Designing a nanobody against phosphoribosyl-ATP pyrophosphatase

The target is phosphoribosyl-ATP pyrophosphatase: MTSSSTILQRLTQTIEARKSADPAHSYIAKLLSSNEDKVLKKIAEEAAETIMACKDNDREQIIYETADLWFHCLIMLARHDISPEAILSELERREGVSGIEEKLSRSQNQPEPTKAE

The starting nanobody, numbered sequentially like the target, is: EVQLQESGGGLVQAGGSLRLSCAASGRTHHIIFVGWFRQAPGKEREFVAEIDWDDGSTYYADSVKGRFTISRDNAKNTVYLQMNSLKPEDTAVYYCAAVVNFGGVFDYWGQGTQVTVSS

Predicted structure:
């Protein structure tokens, strides 16, 4: 049984395992152990490559560069001990689908708070 | 989607020097590492050296440290292996290889170039 959430789980497990691996033999280990600016620079670069792929209307390149961008974001998250599930939960919160938000849907549109200062 | 072409192999006397080149083409911005491997007849392929495509950091096998230098020319998409103080045991087919994947696997390989060191 394989799904998109399954690949995120496998990538997360791989990234965690590589926190102690030899950086000379693992790109993931290198990104986890180097100065964080290396990962942050890669995120910026992959975002730019994604933009260029879109401007070129190149479907295959859009998929490829977006996957590179997502991967480097997963590394960045791992360096801050944040799981991809935390990101998925935030997206779900913004969609408005949760058992808690069901009960609070009325208050989302009530601009009633009295300002202090 | 990356192609690699080695050149510069040949016959050289022990103590001599030789410089190998590895020209990369195709989607070279996807390259993470470029490395050199060698395989002597009847032996397993062994790691020689690698260079990070972006920051230029290098790693060497113990057997070649101090004798071999890997370097990169950013403008030419070419990686070099400068081999000094060559020994007969350095005789092998030398392969250039590239990593483009998250797992650090060398998936793209050149055809190899023969280096023969005579005594």
């Amino acid at each position: 049984m394989t799904s998109s959430s399954t690949i995120l789980q496998r990538l997360t497990q791989t990234i965690e395992a590589r926190k102690s691996a030899d950086p000379a033999h693992s790109y993931i280990a290198k990104l986890l152990s180097s100065n964080e600016d290396k990962v942050l620079k890669k995120i910026a670069e992959e975002a730019a490559e994604t933009i260029m792929a879109c401007k070129d209307n190149d479907r295959e390149q859009i998929i490829y560069e977006t996957a590179d961008l997502w991967f480097h974001c997963l590394i960045m998250l791992a360096r801050h001990d944040i799981s991809p599930e935390a990101i998925l939960s935030e997206l779900e919160r913004r969609e408005g689908v949760s058992g808690i938000e069901e009960k609070l849907s009325r208050s989302q549109n009530q601009p009633e708070p009295t300002k202090a200062e | 989607e990356v192609q690699l072409q080695e050149s510069g192999g040949g016959l050289v006397q022990a103590g001599g020097s030789l410089r190998l080149s590895c020209a990369a083409s195709g989607r070279t911005h996807h390259i993470i590492f470029v490395g050199w491997f060698r395989q002597a007849p009847g032996k397993e392929r062994e790691f020689v050296a690698e260079i990070d495509w972006d920051d230029g950091s290098t790693y060497y096998a113990d057997s070649v440290k101090g004798r071999f230098t890997i370097s990169r020319d950013n403008a030419k998409n070419t990686v070099y292996l400068q081999m000094n103080s060559l020994k007969p045991e350095d005789t092998a087919v030398y392969y250039c290889a590239a990593v483009v994947n998250f797992g650090g696997v060398f998936d793209y390989w050149g055809q190899g170039t023969q280096v023969t060191v005579s005594s």

All structures and effects on binding here are computed from a model of the interface, not measured.

The first candidate carries F102Q in the nanobody's CDR3. The starting design, our initial template, has no reliable pose, so F102 has no assignable contacts. Judged against the template, F102Q is predicted to diminish binding. The pose remains uncertain and offers no explanation.

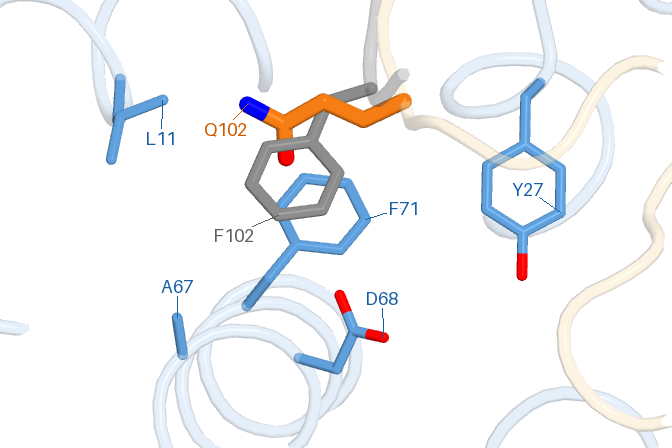
F102Q near target L11, Y27, A67, D68 and F71, with the old side chain gray, the new one orange and the target's residues blue. Here and below, any dashes link polar atoms that lie close in one sampled model; the discussion ignores those that don't recur across predictions.

The next replacement, G103P, alters the neighboring glycine, whose contacts are likewise unknown. This variant is predicted to perform worse than the template. Proline may restrict the loop unfavorably, but without a dependable pose that is a guess.

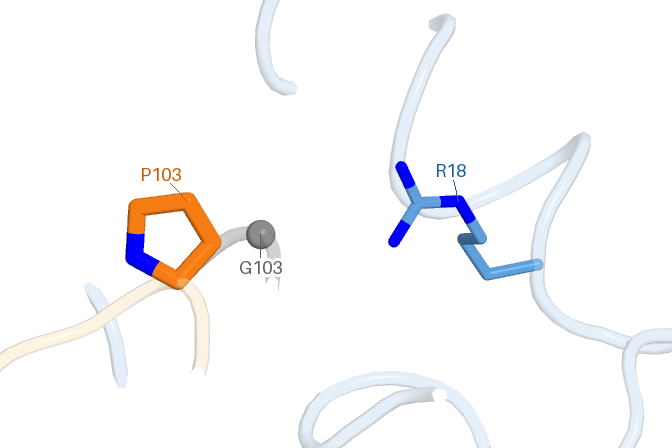
G103P near target R18.

Another candidate combines I32Y in CDR1 with F102Q and G104D, all at positions without established contacts. Predicted binding is improved, and this becomes the template. A defined pose now emerges. Y32 packs against target Y27 and H72 and hydrogen bonds to D68, while Q102 grazes target A67, D68 and F71. D104 forms a salt bridge with target R18, packs against R18, S26 and I28, and hydrogen bonds to S26 and the backbone of Y27 and I28. Y32 and D104 plausibly anchor the loops, though this candidate cannot apportion credit.

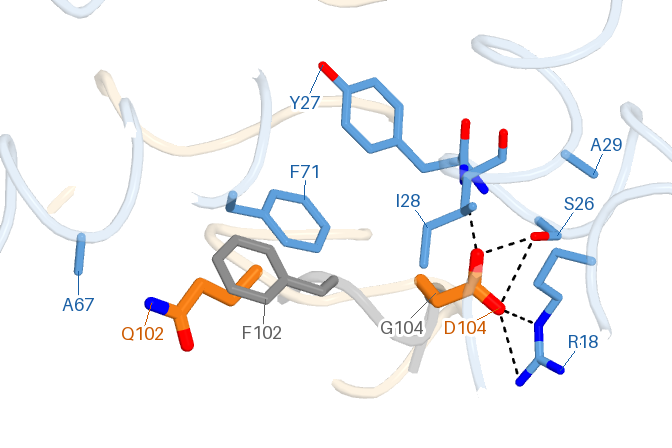
G104D and F102Q with target R18, S26, Y27, I28, A29, A67 and F71.

R27Y, Y59K and F106M come next, together. Nanobody R27 in CDR1 hydrogen bonds to target Q61 and packs against Y64, Y59 in CDR2 rests on target K30, and F106 in CDR3 has no lasting contact. The combination confers diminished predicted binding relative to the template. The pose becomes unreliable. Losing the arginine's contacts or placing a lysine beside target K30 could be responsible.

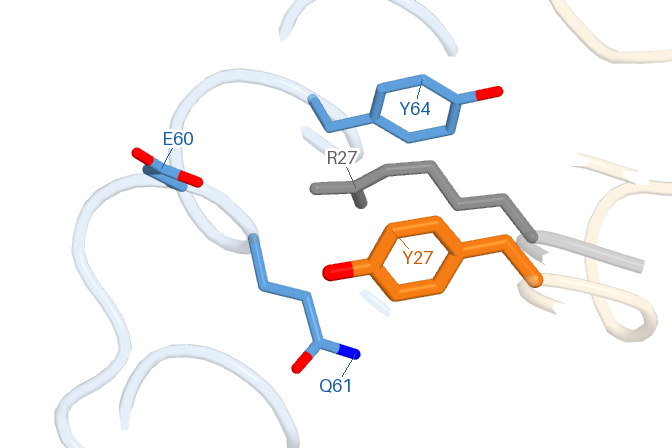
R27Y near target E60, Q61 and Y64.

G56D adds an acid at a CDR2 position that makes no persistent contact. The variant is predicted to perform about on par with the template, which is retained. The aspartate finds no partner either.

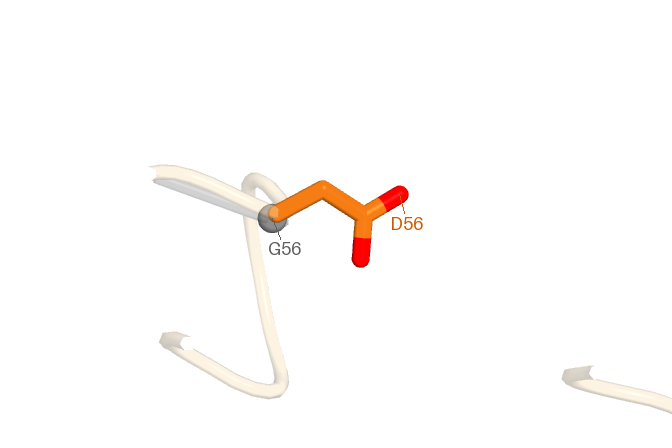
G56D, with no target residue close enough to draw.

G103S replaces a glycine that only brushes target Y27 and F71. Modelled binding is improved, and S103 joins the template. The serine has no stable contact, so the interface does not explain the gain. It may favor a useful loop shape that proline, tried in the starting design, does not.

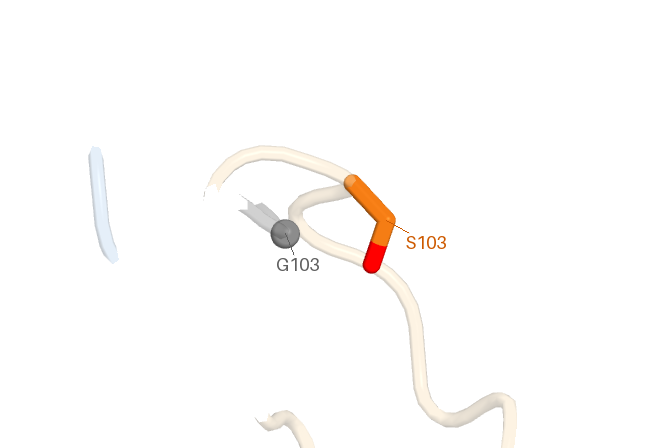
G103S, with no target residue close enough to draw.

In CDR2, S57T enlarges a serine that hydrogen bonds to target K30. It confers essentially no change in predicted binding and is not kept. Threonine only skims K30, while nanobody E50 gains a hydrogen bond to target H25, so the changes may offset each other.

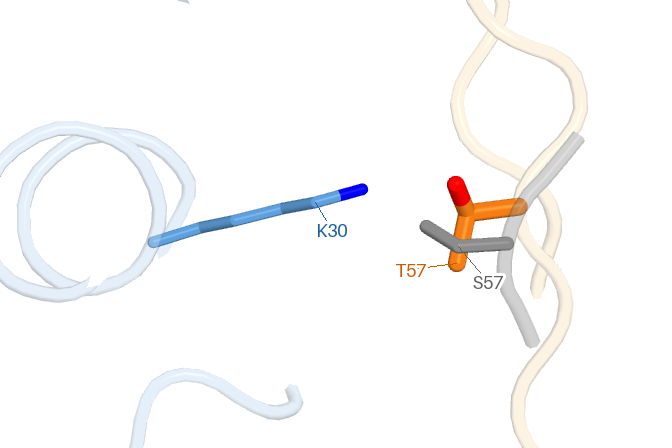
S57T beside target K30.

H30R replaces a CDR1 histidine that packs against target Y64 and hydrogen bonds to E65. This candidate is predicted to outperform the template and takes its place. Arginine keeps the packing and forms a salt bridge with E65, which likely suits this acidic patch. Nanobody R27 also gains a salt bridge with target D58 and packing on Q61, and E50 bonds to target H25, although D104 loses its hydrogen bond to target S26 and its contacts with I28.

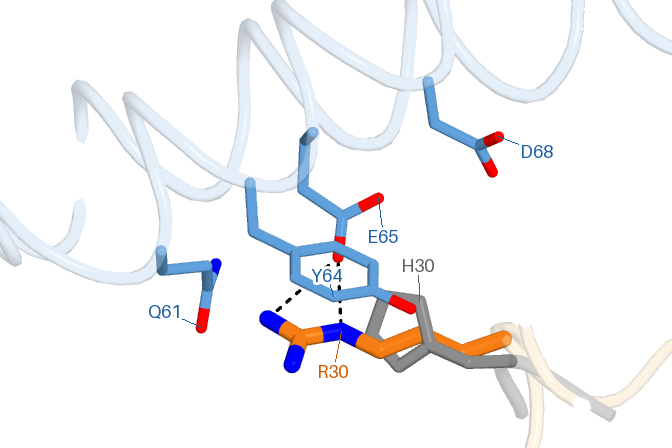
H30R with target Q61, Y64, E65 and D68.

G56D is tried again on this template, where the glycine still sits clear of the target. Predicted binding is roughly preserved, and the template stands. Once more, the aspartate engages nothing.

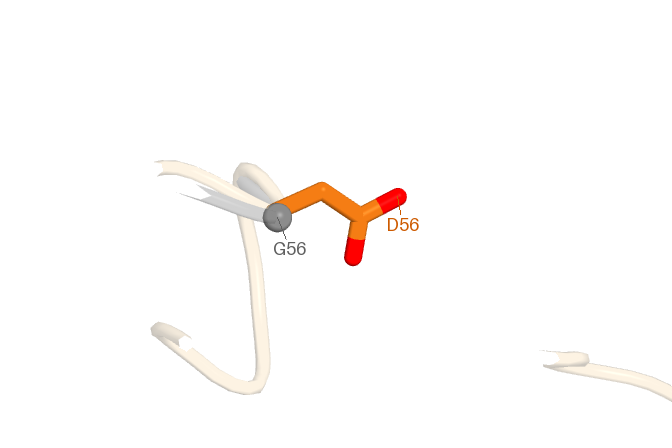
G56D on the updated template, with no target residue near enough to show.

Y32I restores the original isoleucine in place of a tyrosine that packs against target Y27 and H72 and hydrogen bonds to D68. Judged against the template, it greatly diminishes predicted binding. Isoleucine retains only the contact with target Y27, and framework F47 loses its packing on target H25. The site appears to need the reach of the ring and its hydroxyl.

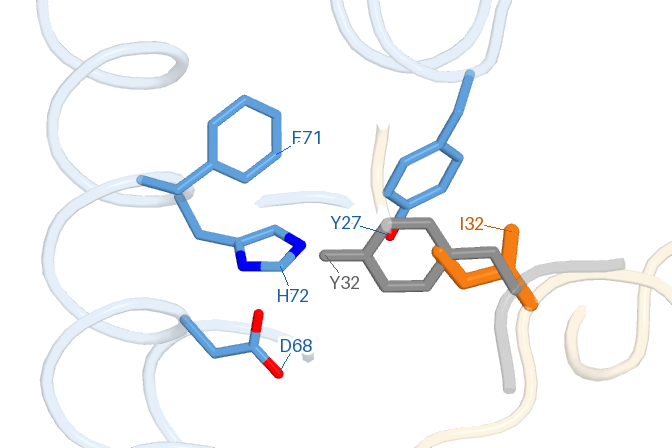
Y32I with target Y27, D68, F71 and H72.

D104G reverts the aspartate that pairs with target R18, packs against S26 and bonds to the backbone of Y27. The variant is predicted to perform far worse than the template. No reliable pose remains, suggesting that this aspartate is an anchor for the whole nanobody.

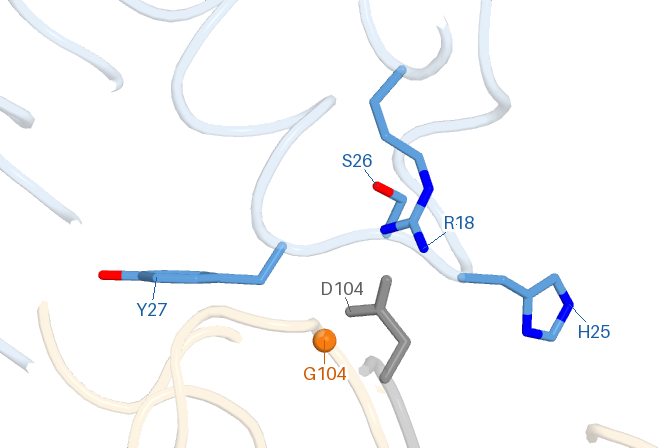
D104G near target R18, H25, S26 and Y27.

The next candidate combines F33I in CDR1 with D52N and S57V in CDR2. F33 packs against target S26 and Y27, D52 forms salt bridges with target K30 and K38, and S57 hydrogen bonds to K30. Predicted binding is severely impaired, so the template stays. The pose shifts: I33 lies against target Y27 and K30, N52 scarcely reaches the lysines, and V57 has no steady partner. Nanobody R27 loses target D58 and Q61, though D104 regains its bond to S26 and its contacts with I28. Neutralizing D52 is a plausible cause, but it is not tested alone.

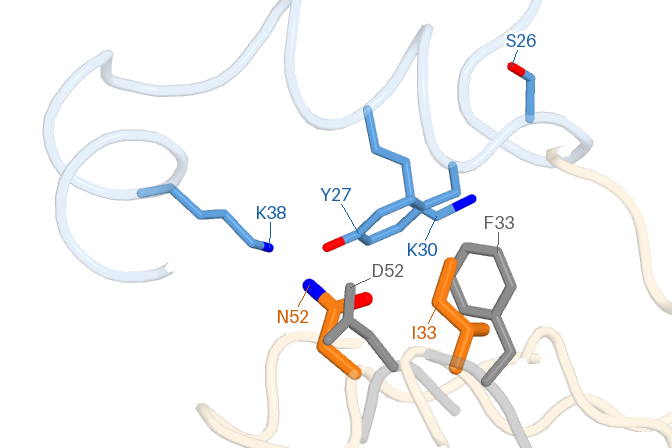
F33I and D52N with target S26, Y27, K30 and K38.

Q102A shortens a glutamine that now packs against target I28 and F71. It confers sharply diminished predicted binding compared with the template. Alanine reaches only F71, and although D104 gains a hydrogen bond to target S26, E50 loses its bond to H25. Glutamine's length probably fills this hydrophobic spot. Since F102Q alone is unfavorable in the starting design, its value may depend on the other replacements.

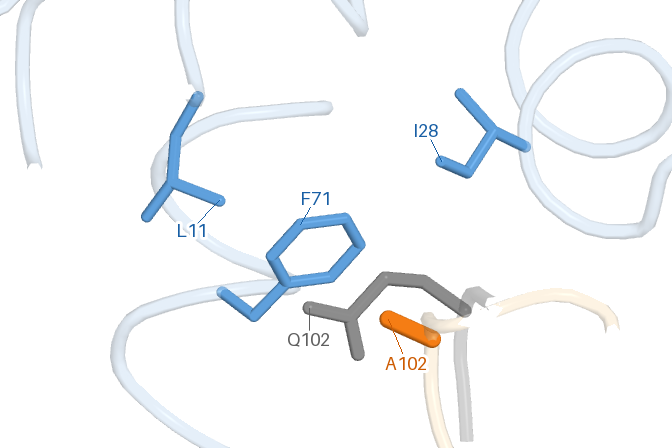
Q102A with target L11, I28 and F71.

R30K keeps the charge of the arginine that rests on target Y64 and pairs with E65. The variant is predicted to perform much worse than the template. Lysine retains the Y64 packing and forms salt bridges with target E46, E65 and D68, and D104 gains hydrogen bonds. However, nanobody R27 trades its D58 salt bridge and Q61 packing for packing on target Y64, and V100 loses its backbone hydrogen bond to Y64. Lysine may draw CDR1 into a poorer position, so added salt bridges need not help.

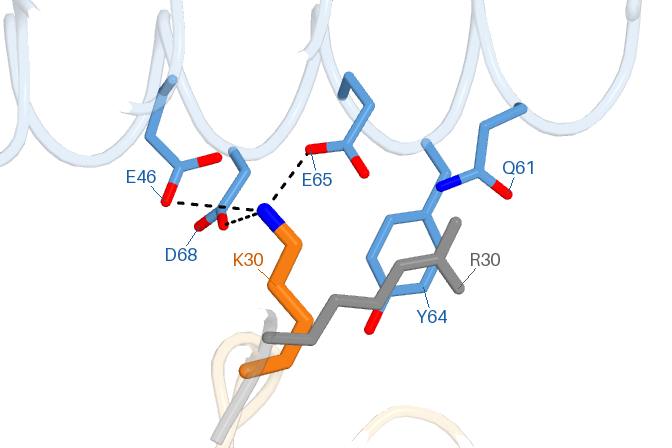
R30K with target E46, Q61, Y64, E65 and D68.

D55P replaces a CDR2 aspartate that forms salt bridges with target K30 and K38. Computed binding is improved, and this candidate becomes the template. Proline makes no lasting contact. Nanobody D54 also loses its salt bridge with target K42, and S57 its bond to K30. Meanwhile, Y32 gains packing on target D68 and F71, and F33 moves from target S26 to H25. Proline may shape the loop so that these rings seat better, with D52 still serving target K30 and K38.

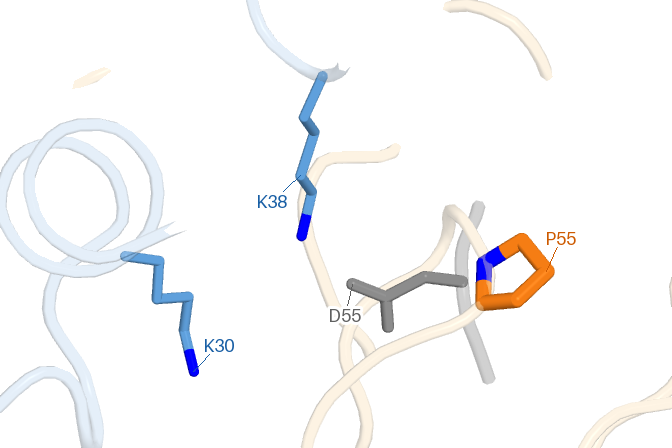
D55P near target K30 and K38.

R30S puts a small, neutral residue in place of the arginine contacting target Y64 and E65. Relative to the template, it diminishes predicted binding. Serine still touches Y64 but cannot form the salt bridge, and nanobody R27 gives up target D58 while settling against Y64. As with lysine, the cost may lie partly in disturbing R27.

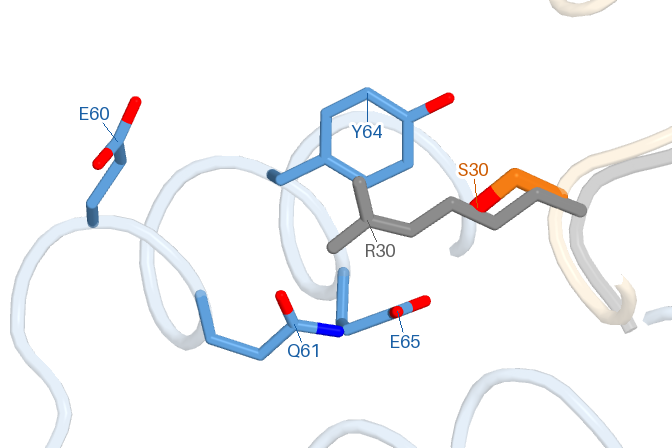
R30S with target E60, Q61, Y64 and E65.

F33Y adds a hydroxyl to the ring that packs against target H25, Y27 and K30. The variant is predicted to perform about as well as the template and is not carried forward. Tyrosine keeps the packing and adds a hydrogen bond to the backbone of target H25, which may merely repay the cost of taking the hydroxyl out of water.

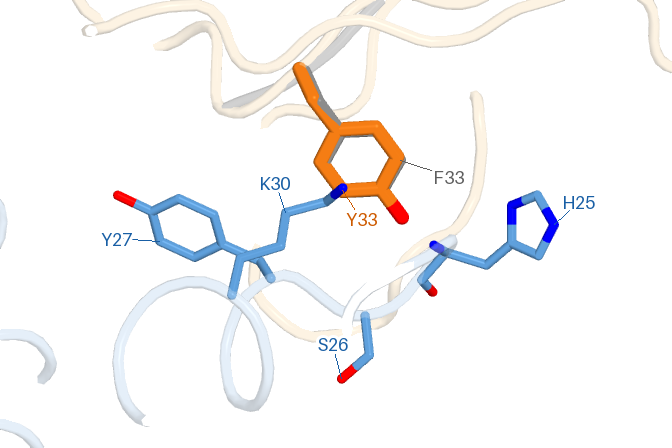
F33Y with target H25, S26, Y27 and K30.

R30V, D52W and Q102A are combined in another candidate. Nanobody R30 contacts target Y64 and E65, D52 pairs with target K30 and K38, and Q102 packs against target L11, I28 and F71. Predicted binding is heavily impaired, and the template stands. The model finds no dependable pose. Q102A is already unfavorable alone, and removing charged partners on both CDR1 and CDR2 may compound the loss.

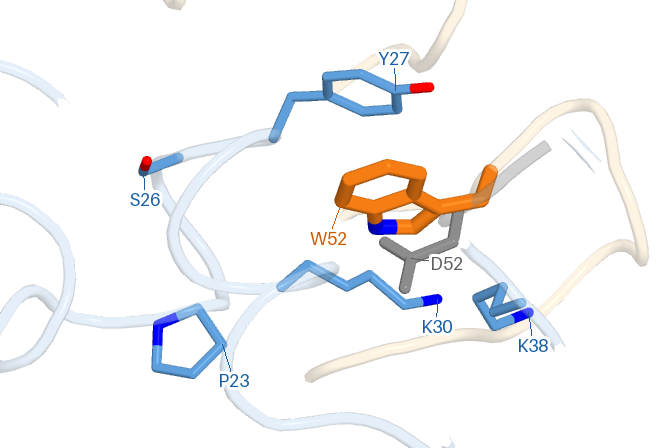
D52W near target P23, S26, Y27, K30 and K38.

The best design carries H30R, I32Y, D55P, F102Q, G103S and G104D. It has a confidently modelled interface and is predicted to bind far better than the start: EVQLQESGGGLVQAGGSLRLSCAASGRTHRIYFVGWFRQAPGKEREFVAEIDWDPGSTYYADSVKGRFTISRDNAKNTVYLQMNSLKPEDTAVYYCAAVVNQSDVFDYWGQGTQVTVSS

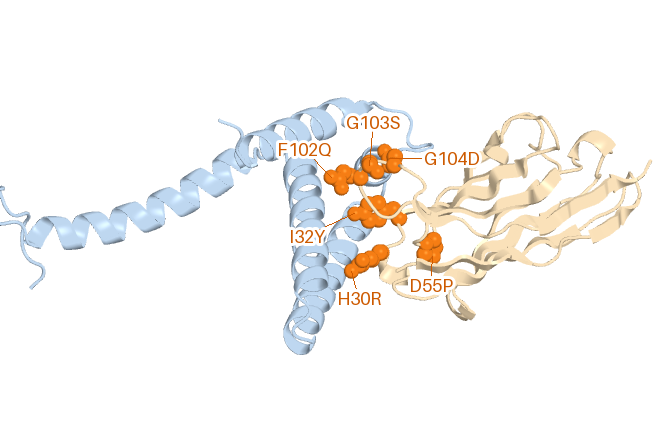
The final complex, with the target pale blue, the nanobody pale orange and the side chains that differ from the start as orange spheres.

For this target, the predictions favor an aspartate at nanobody position 104, facing target R18 and the backbone of Y27. They favor tyrosine at 32, packed among target Y27, F71 and H72 and bonded to D68, and the reach of glutamine at 102, against target L11, I28 and F71. At 30 they prefer arginine, lying on target Y64 beside E65. Phenylalanine and tyrosine serve about equally at 33. Serine at 103 and proline at 55 are favored without direct contact, perhaps for loop shape.

The supporting contacts, not tested singly, largely follow the target's charges. Nanobody R27 and H29 meet target D58, Q61, E49 and E65, while nanobody E50, D52 and D54 meet target K30, K38 and K41. F47 and Y59 cover the target loop from P23 to H25, and V100 bonds through its backbone to target Y64.

The predictions argue against shrinking the side chains at 32, 102 or 104, against lysine or serine at 30, and, less directly, against removing the charges at 27 or 52. They give no reason to add an acid at 56, or to assume that an extra salt bridge or hydrogen bond helps without checking the rest of the interface.